# Editing a minibinder against a thioesterase domain-containing protein

The target is a thioesterase domain-containing protein from Alphaproteobacteria.

Target sequence: MTQTPHPLIPEGWVQLAPVETFSAMAGPYYFRPYDEKEPGCGFLSEPRHANLGGIVHGGALLTLADMALWDICRRVVGRFRGVTVTMNSEFLSPGPIGKFIMATGETTRIGKSMMFARGLVTCDGETLLAFSGALKRINPR

Starting binder: DDDEVEFEVDIRVKNKKGEIRDYVADIELEPIKVLDEDYYFVDIDVKRDGKPGYYIHQFIIPKDKLEILEDVLEHIKKVLSQ

Computed backbone of the complex, before any changes:
Amino acid sequence: MTQTPHPLIPEGWVQLAPVETFSAMAGPYYFRPYDEKEPGCGFLSEPRHANLGGIVHGGALLTLADMALWDICRRVVGRFRGVTVTMNSEFLSPGPIGKFIMATGETTRIGKSMMFARGLVTCDGETLLAFSGALKRINPR
Amino acid sequence: DDDEVEFEVDIRVKNKKGEIRDYVADIELEPIKVLDEDYYFVDIDVKRDGKPGYYIHQFIIPKDKLEILEDVLEHIKKVLSQ
């Protein structure tokens, strides 16, 4: 089970521990190695991610995009605690089941408390969703 | 500050090449309330040689289930052994 990586999960990507949170229910999620500069996160789509039409639920793509905003920003600013303030998206193509769905992107502005990013959710080179959004840093401890 | 606890856990693993690697998990626990129940907000950053980001995770756990943190640390050891 854990001895052989799933062939569709990118080599070297890291799975978050399965704690009882929304991300555990919506995932599992895999991240590009955390010590790499380039962001990347995704999940392997399964029937439980499907909508009534048999494609990846739009909410599952939005959840991945929200994780991606965090992933994108942390690679620039490092460790932070924050909340999503805005998310804008365009659903561009249906997401297939049984495939690795990936999100990547870049920051567009890093302010003192607000961080802005944009990116794409893709599968096999096809863009499923374009997103942009902002995170607000919670004051330091 | 009095509500928040930060500590480090040393992690030693042997990777698949047989190399011994030493990491430090920097763990922060902040007490929070969710629907009048006590939880910890957990923030983990695993470092090597002072460099952060070998594993990063934020989640919540009930205050009476700290054993979940032990399970997470076991998972982290497994990931770092790859």

Nothing here is measured in a lab: the structures are computed, and each effect is judged from the predicted interface.

## Asp26Trp

Q: Asp26, on the binder's second strand, holds the target's Arg79 through a salt bridge and a hydrogen bond from its own backbone. What happens with a bulky, uncharged tryptophan here?

A: The edit is predicted to be neutral, so the starting design remains the baseline. Trp26 lies against Arg79, and the binder's Asp45 and Ile56 gain contacts with that arginine while Glu28 and Asp43 lose some. The gains may offset the losses.

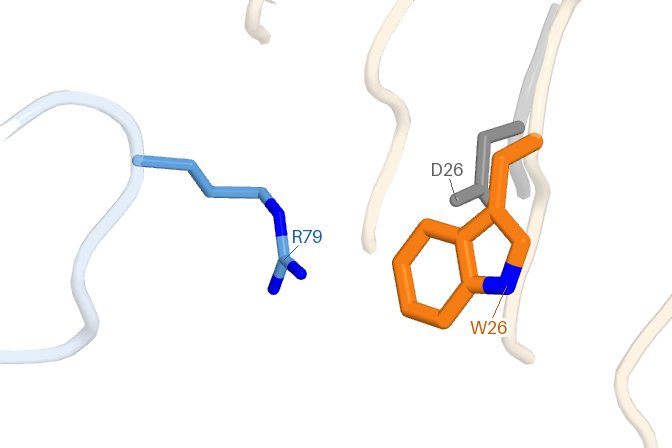
Asp26Trp is shown with the old side chain in gray, the new one in orange and the target's Arg79 in blue. Dashes in these pictures mark polar contacts in a single prediction; only those that persist from model to model count as bonds in the text.

## Ile60Asn

Q: Ile60, on the binder's fourth strand, only grazes the target's Thr21. Does a polar asparagine make a difference?

A: The calculation favors neither version, and the baseline stays. Asn60 makes no lasting target contact, which suggests that the original touch contributes little.

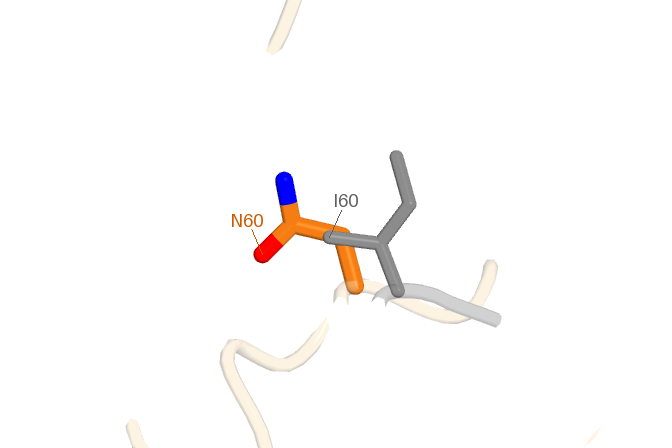
Ile60Asn is shown with no target residue near enough to draw.

## Tyr54His

Q: Tyr54, in a binder loop, brushes the target's Tyr34 and Asp35. How does the smaller ring of histidine fare?

A: The modelled interaction is about the same, and the edit is not kept. His54 lightly touches the target's Val14 and Asp35, while the binder's Tyr55 loses its packing against Val14. One marginal ring seems to replace another.

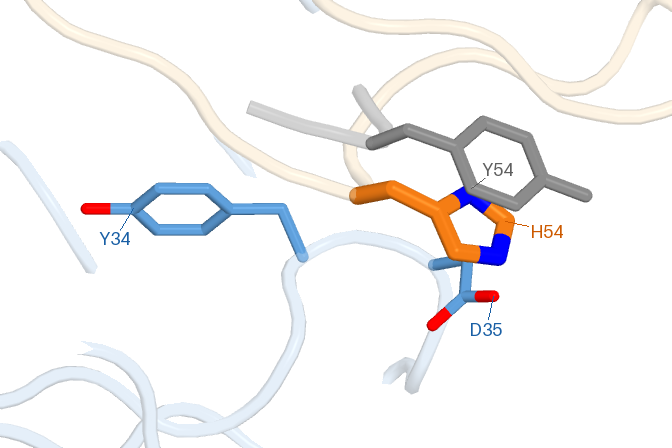
Tyr54His is shown beside the target's Tyr34 and Asp35.

## Phe59Val

Q: Phe59, on the binder's fourth strand, rests against the target's Val19. What follows when it becomes valine, also hydrophobic but smaller?

A: The edit is predicted to be deleterious, so Phe59 stays. The model cannot place this mutant reliably, leaving its contacts unknown. Valine may be too short to cover Val19.

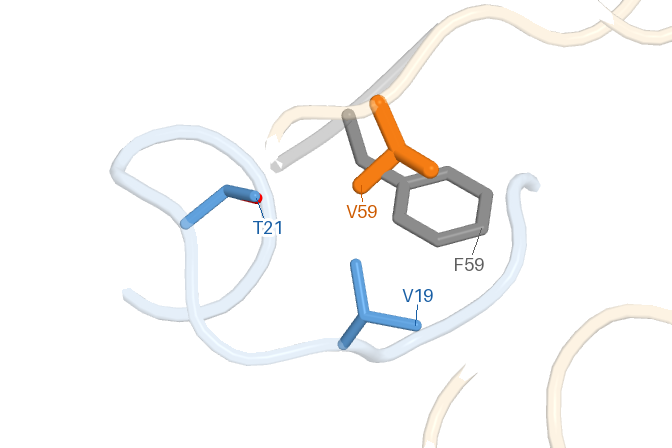
Phe59Val is shown with the target's Val19 and Thr21.

## Ile44Lys

Q: Ile44, on the binder's third strand, makes only glancing contact with the target's Arg79. What does a lysine do here?

A: The modelled interaction gets weaker, and the edit is dropped. No dependable bound arrangement emerges. A positive charge near Arg79 may be unwelcome, or the binder's fold may need the hydrophobic isoleucine.

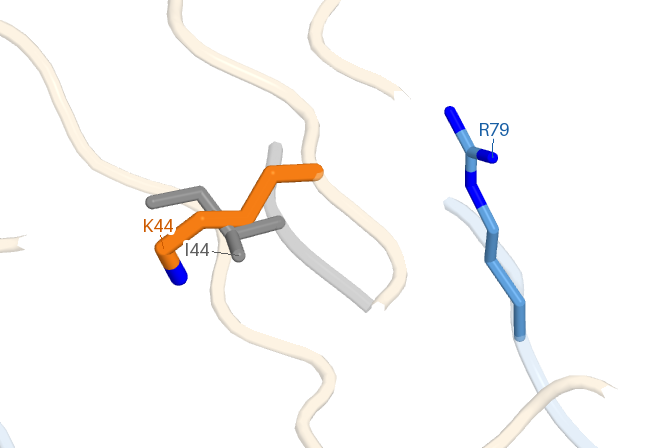
Ile44Lys is shown next to the target's Arg79.

## Ile56Ala

Q: Ile56, on the binder's fourth strand, leans on the target's Arg74. What comes of trimming it to alanine?

A: The edit is predicted to be beneficial, and this mutant becomes the baseline. Ala56 sits against the target's Trp70, while the binder's Tyr55 stops packing against the target's Val14. A small side chain plausibly lets the strand settle more comfortably on this surface.

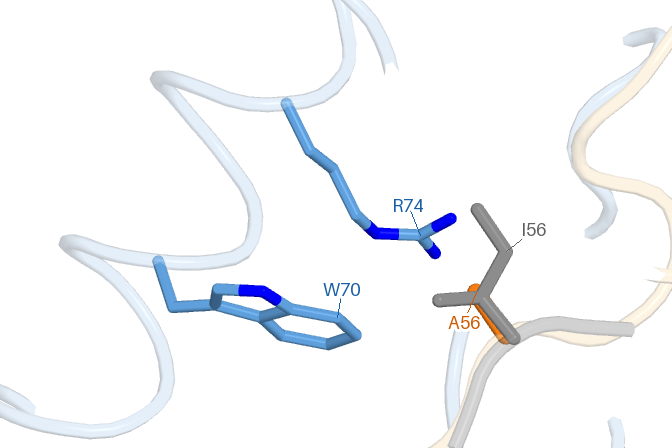
Ile56Ala is shown with the target's Trp70 and Arg74.

## Glu30Met + Tyr55Ala

Q: Glu30, on the binder's second strand, forms a salt bridge with the target's Arg81. Tyr55, on the fourth, packs against the target's Leu16 and hydrogen-bonds to the backbone of Ala17. What if they become methionine and alanine together?

A: The pair is strongly disfavored by the calculation, and neither edit is kept. The mutant has no trustworthy placement on the target. Losing the charge, the aromatic ring or both could be responsible, and this mutant cannot separate them.

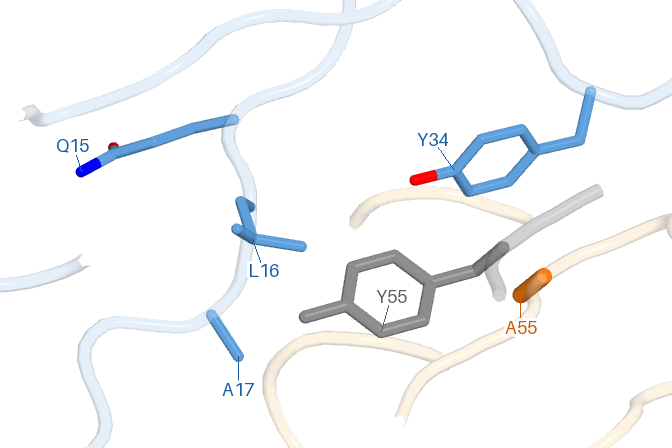
Tyr55Ala is shown with the target's Gln15, Leu16, Ala17 and Tyr34.

## Ile61Met

Q: Ile61, on the binder's fourth strand, has no consistent contact with the target. Does a more flexible methionine matter?

A: The edit is predicted to be neutral, leaving the baseline unchanged. Met61 also finds no steady partner, so either hydrophobic residue appears acceptable.

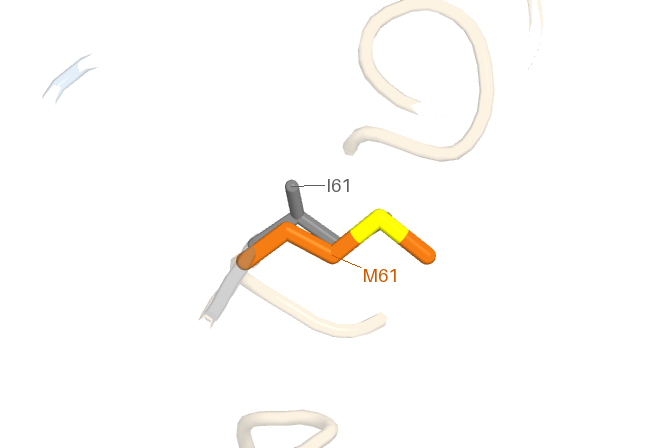
Ile61Met is shown without target residues, as none lies close enough.

## Pro52Arg

Q: Pro52, in a binder loop, just reaches the target's Tyr34. What is the effect of a long, positively charged arginine?

A: The modelled interaction holds about level, and the edit is not carried forward. Arg52 only skims the target's Tyr34 and Arg79. The binder's Asp43, Gly53 and Gln58 gain polar contacts with the target's Arg74, Tyr34 and Trp70, respectively, while its Asp45 loses packing against Arg79. The contacts alone do not explain why these gains bring no benefit.

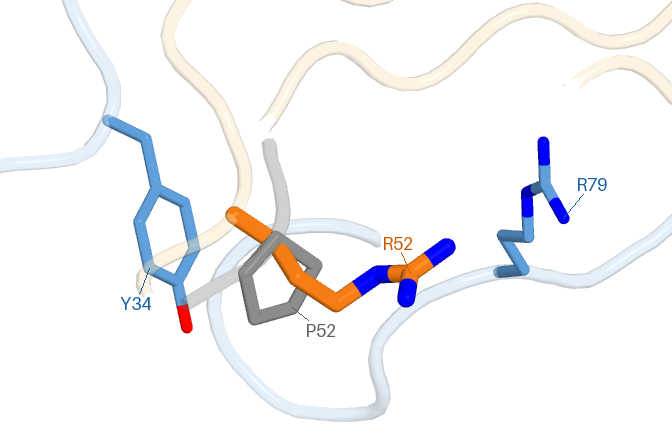
Pro52Arg is shown with the target's Tyr34 and Arg79.

## Tyr55Trp

Q: The binder's Tyr55 lies against the target's Leu16 and hydrogen-bonds to the Ala17 backbone. How does a larger aromatic side chain compare?

A: It is disfavored by the calculation, so tyrosine stays. Trp55 covers the target's Val14, Leu16 and Ala17 and bonds to the Gln15 backbone instead, while the binder's His75 gains contact with the target's Pro18. Tyrosine's particular fit and hydrogen bond may count for more than broader coverage.

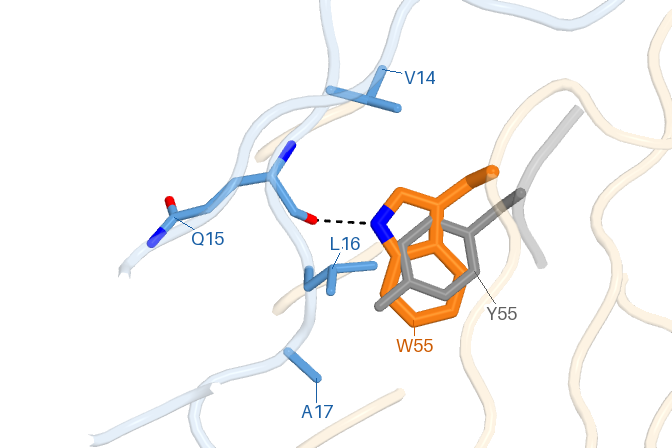
Tyr55Trp is shown with the target's Val14, Gln15, Leu16 and Ala17.

## Ala56Asp

Q: The binder's Ala56 touches the target's Trp70, with the target's Arg74 nearby. What does a negatively charged aspartate bring?

A: The modelled interaction gets weaker, and Ala56 is retained. Asp56 keeps the Trp70 contact and adds a salt bridge with Arg74, which may not repay the cost of stripping water from a carboxylate. Since alanine also outperforms isoleucine, the site seems to suit something small and uncharged.

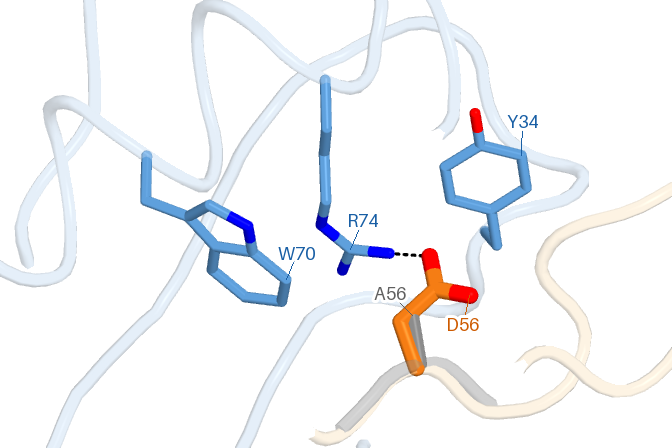
Ala56Asp is shown with the target's Tyr34, Trp70 and Arg74.

## His57Lys

Q: His57, on the binder's fourth strand, nestles against the target's Leu16 and Ala17. What happens when lysine takes its place?

A: The edit is predicted to be strongly deleterious and is discarded. The model finds no convincing way to seat the mutant. A compact, mostly neutral ring probably suits this nonpolar patch better than a flexible, charged chain.

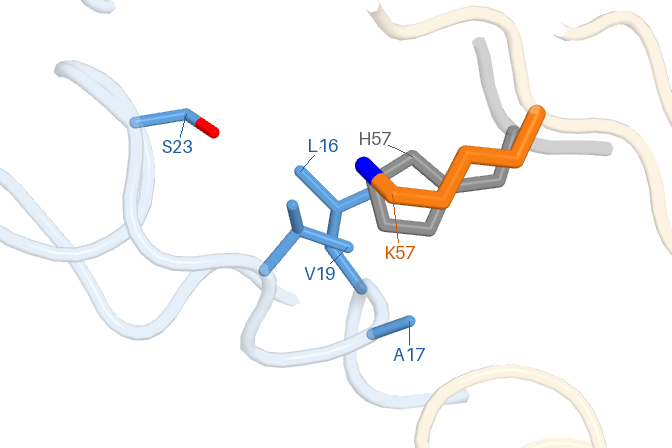
His57Lys is shown with the target's Leu16, Ala17, Val19 and Ser23.

## His75Glu

Q: His75, on the binder's helix, packs along the target's Gln15, Leu16 and Ala17 and hydrogen-bonds to the Gln15 backbone. How does glutamate perform here?

A: The calculation disfavors it, so His75 stays. Glu75 packs only against the target's Pro18. The binder's Val72 shifts from the target's Ala17 to Val19, and the binder's His57 gains a hydrogen bond to the Ala17 backbone. These adjustments apparently cannot replace the ring's packing and hydrogen bond.

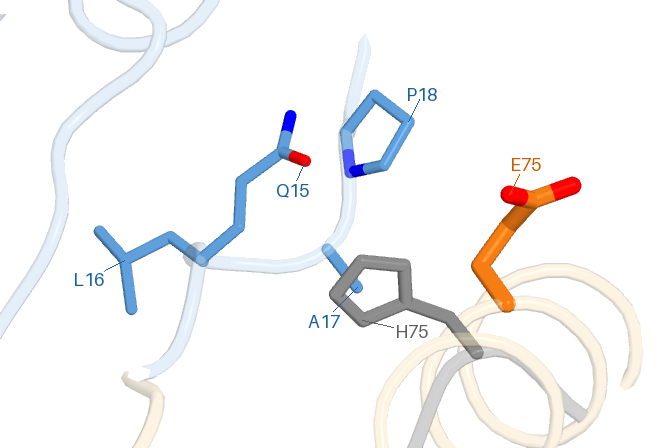
His75Glu is shown with the target's Gln15, Leu16, Ala17 and Pro18.

## Tyr54Pro

Q: In the current baseline, the binder's loop residue Tyr54 rests on the target's Asp35. What results from proline, which restricts the backbone?

A: The modelled interaction gets much stronger, making this mutant the baseline. Pro54 packs against the target's Pro33 and Asp35. Backbone-to-backbone hydrogen bonds join Pro54 to the target's Tyr34, and the binder's Gly53 to Asp35. The binder's Ala56 also reaches Tyr34, and contacts around the target's Arg79 rearrange. Proline may hold the loop in a shape suited to backbone pairing, which histidine here would not enforce.

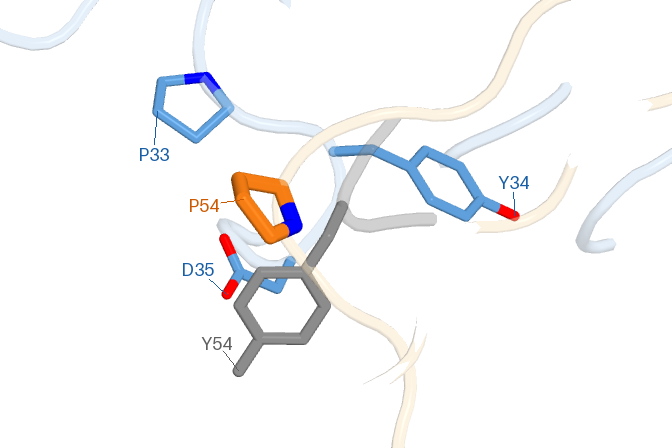
Tyr54Pro is shown with the target's Pro33, Tyr34 and Asp35.

## Val9Ile + Pro52Arg

Q: Val9, on the binder's first strand, has no persistent target contact, and its loop residue Pro52 now grazes the target's Asp35. What do isoleucine and arginine do together?

A: The pair is favored by the calculation, and both edits join the baseline. Ile9 has no steady target partner, whereas Arg52 lies against the target's Tyr34, Asp35 and Arg75 and hydrogen-bonds to the Arg75 backbone. Contacts with the target's Arg79 shuffle again, and the binder's Ala56 loses a hydrogen bond to the target's Arg74.

Pro52Arg alone is neutral in the earlier loop, so Pro54 may now position the arginine usefully. A contribution from Val9Ile cannot be excluded.

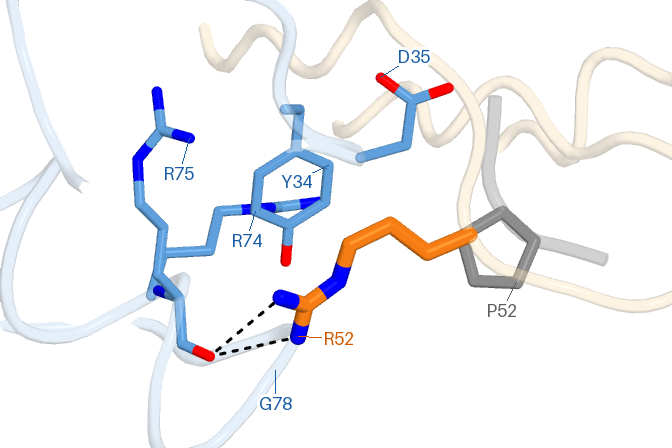
Pro52Arg is shown with the target's Tyr34, Asp35, Arg74, Arg75 and Gly78.

## Asp43Glu

Q: Asp43, on the binder's third strand, forms salt bridges with the target's Arg74 and Arg79, and also meets Arg79 through packing and a backbone hydrogen bond. What if the same charge sits one carbon farther out?

A: The edit is predicted to be deleterious, and Asp43 stays. Glu43 pairs with the target's Arg79 and Arg81, leaving Arg74, while the binder's Glu6 and Asp26 lose their bonds to Arg79. Although the binder's Ala56 regains its bond to Arg74, the extra length seems to unsettle the charged network.

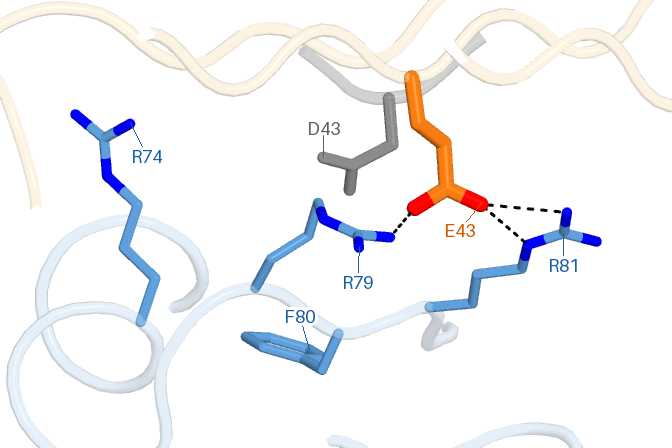
Asp43Glu is shown with the target's Arg74, Arg79, Phe80 and Arg81.

## What this target wants from a binder

The best design carries Val9Ile + Pro52Arg + Tyr54Pro + Ile56Ala, and its modelled interaction is much stronger than that of the starting binder.

Final binder: DDDEVEFEIDIRVKNKKGEIRDYVADIELEPIKVLDEDYYFVDIDVKRDGKRGPYAHQFIIPKDKLEILEDVLEHIKKVLSQ

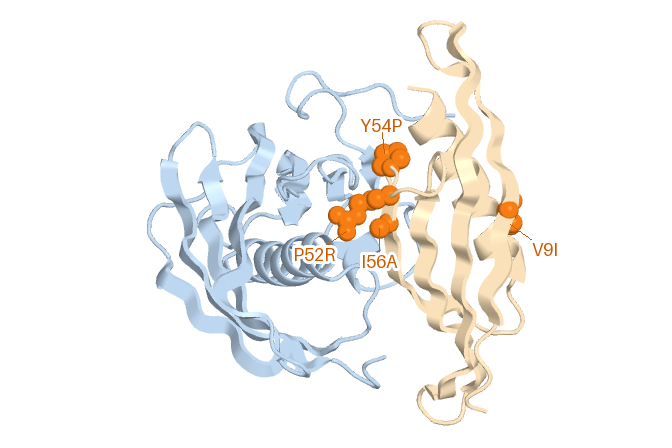
The final complex is shown with the target in pale blue, the binder in pale orange and side chains that differ from the start as orange spheres.

Along the target's largely nonpolar stretch from Val14 to Val19, the predictions favor rings on the binder: Tyr55, His57, Phe59 and His75, with Tyr55 and His75 also bonding to the target's backbone. The binder's Val72 and Val79 add packing here, though neither is tested by an edit.

At the target's loop from Pro33 to Asp35, they favor backbone pairing through the binder's Gly53 and a rigid Pro54, probably helped by Arg52. Binder position 56, near the target's Tyr34, Trp70 and Arg74, does best with a small, uncharged alanine.

Facing the target's Arg74, Arg79, Arg81 and Arg141, the favored design presents an acidic surface of Glu6, Asp26, Glu28, Glu30, Asp43 and Asp45. Position 26 tolerates tryptophan in the starting design, while position 43 prefers aspartate to the longer glutamate.

The predictions argue against lysine at binder positions 44 and 57, acids at 56 and 75, valine at 59, tryptophan at 55, and removing Glu30 and Tyr55 together. An added salt bridge or wider contact does not by itself make a design more favored.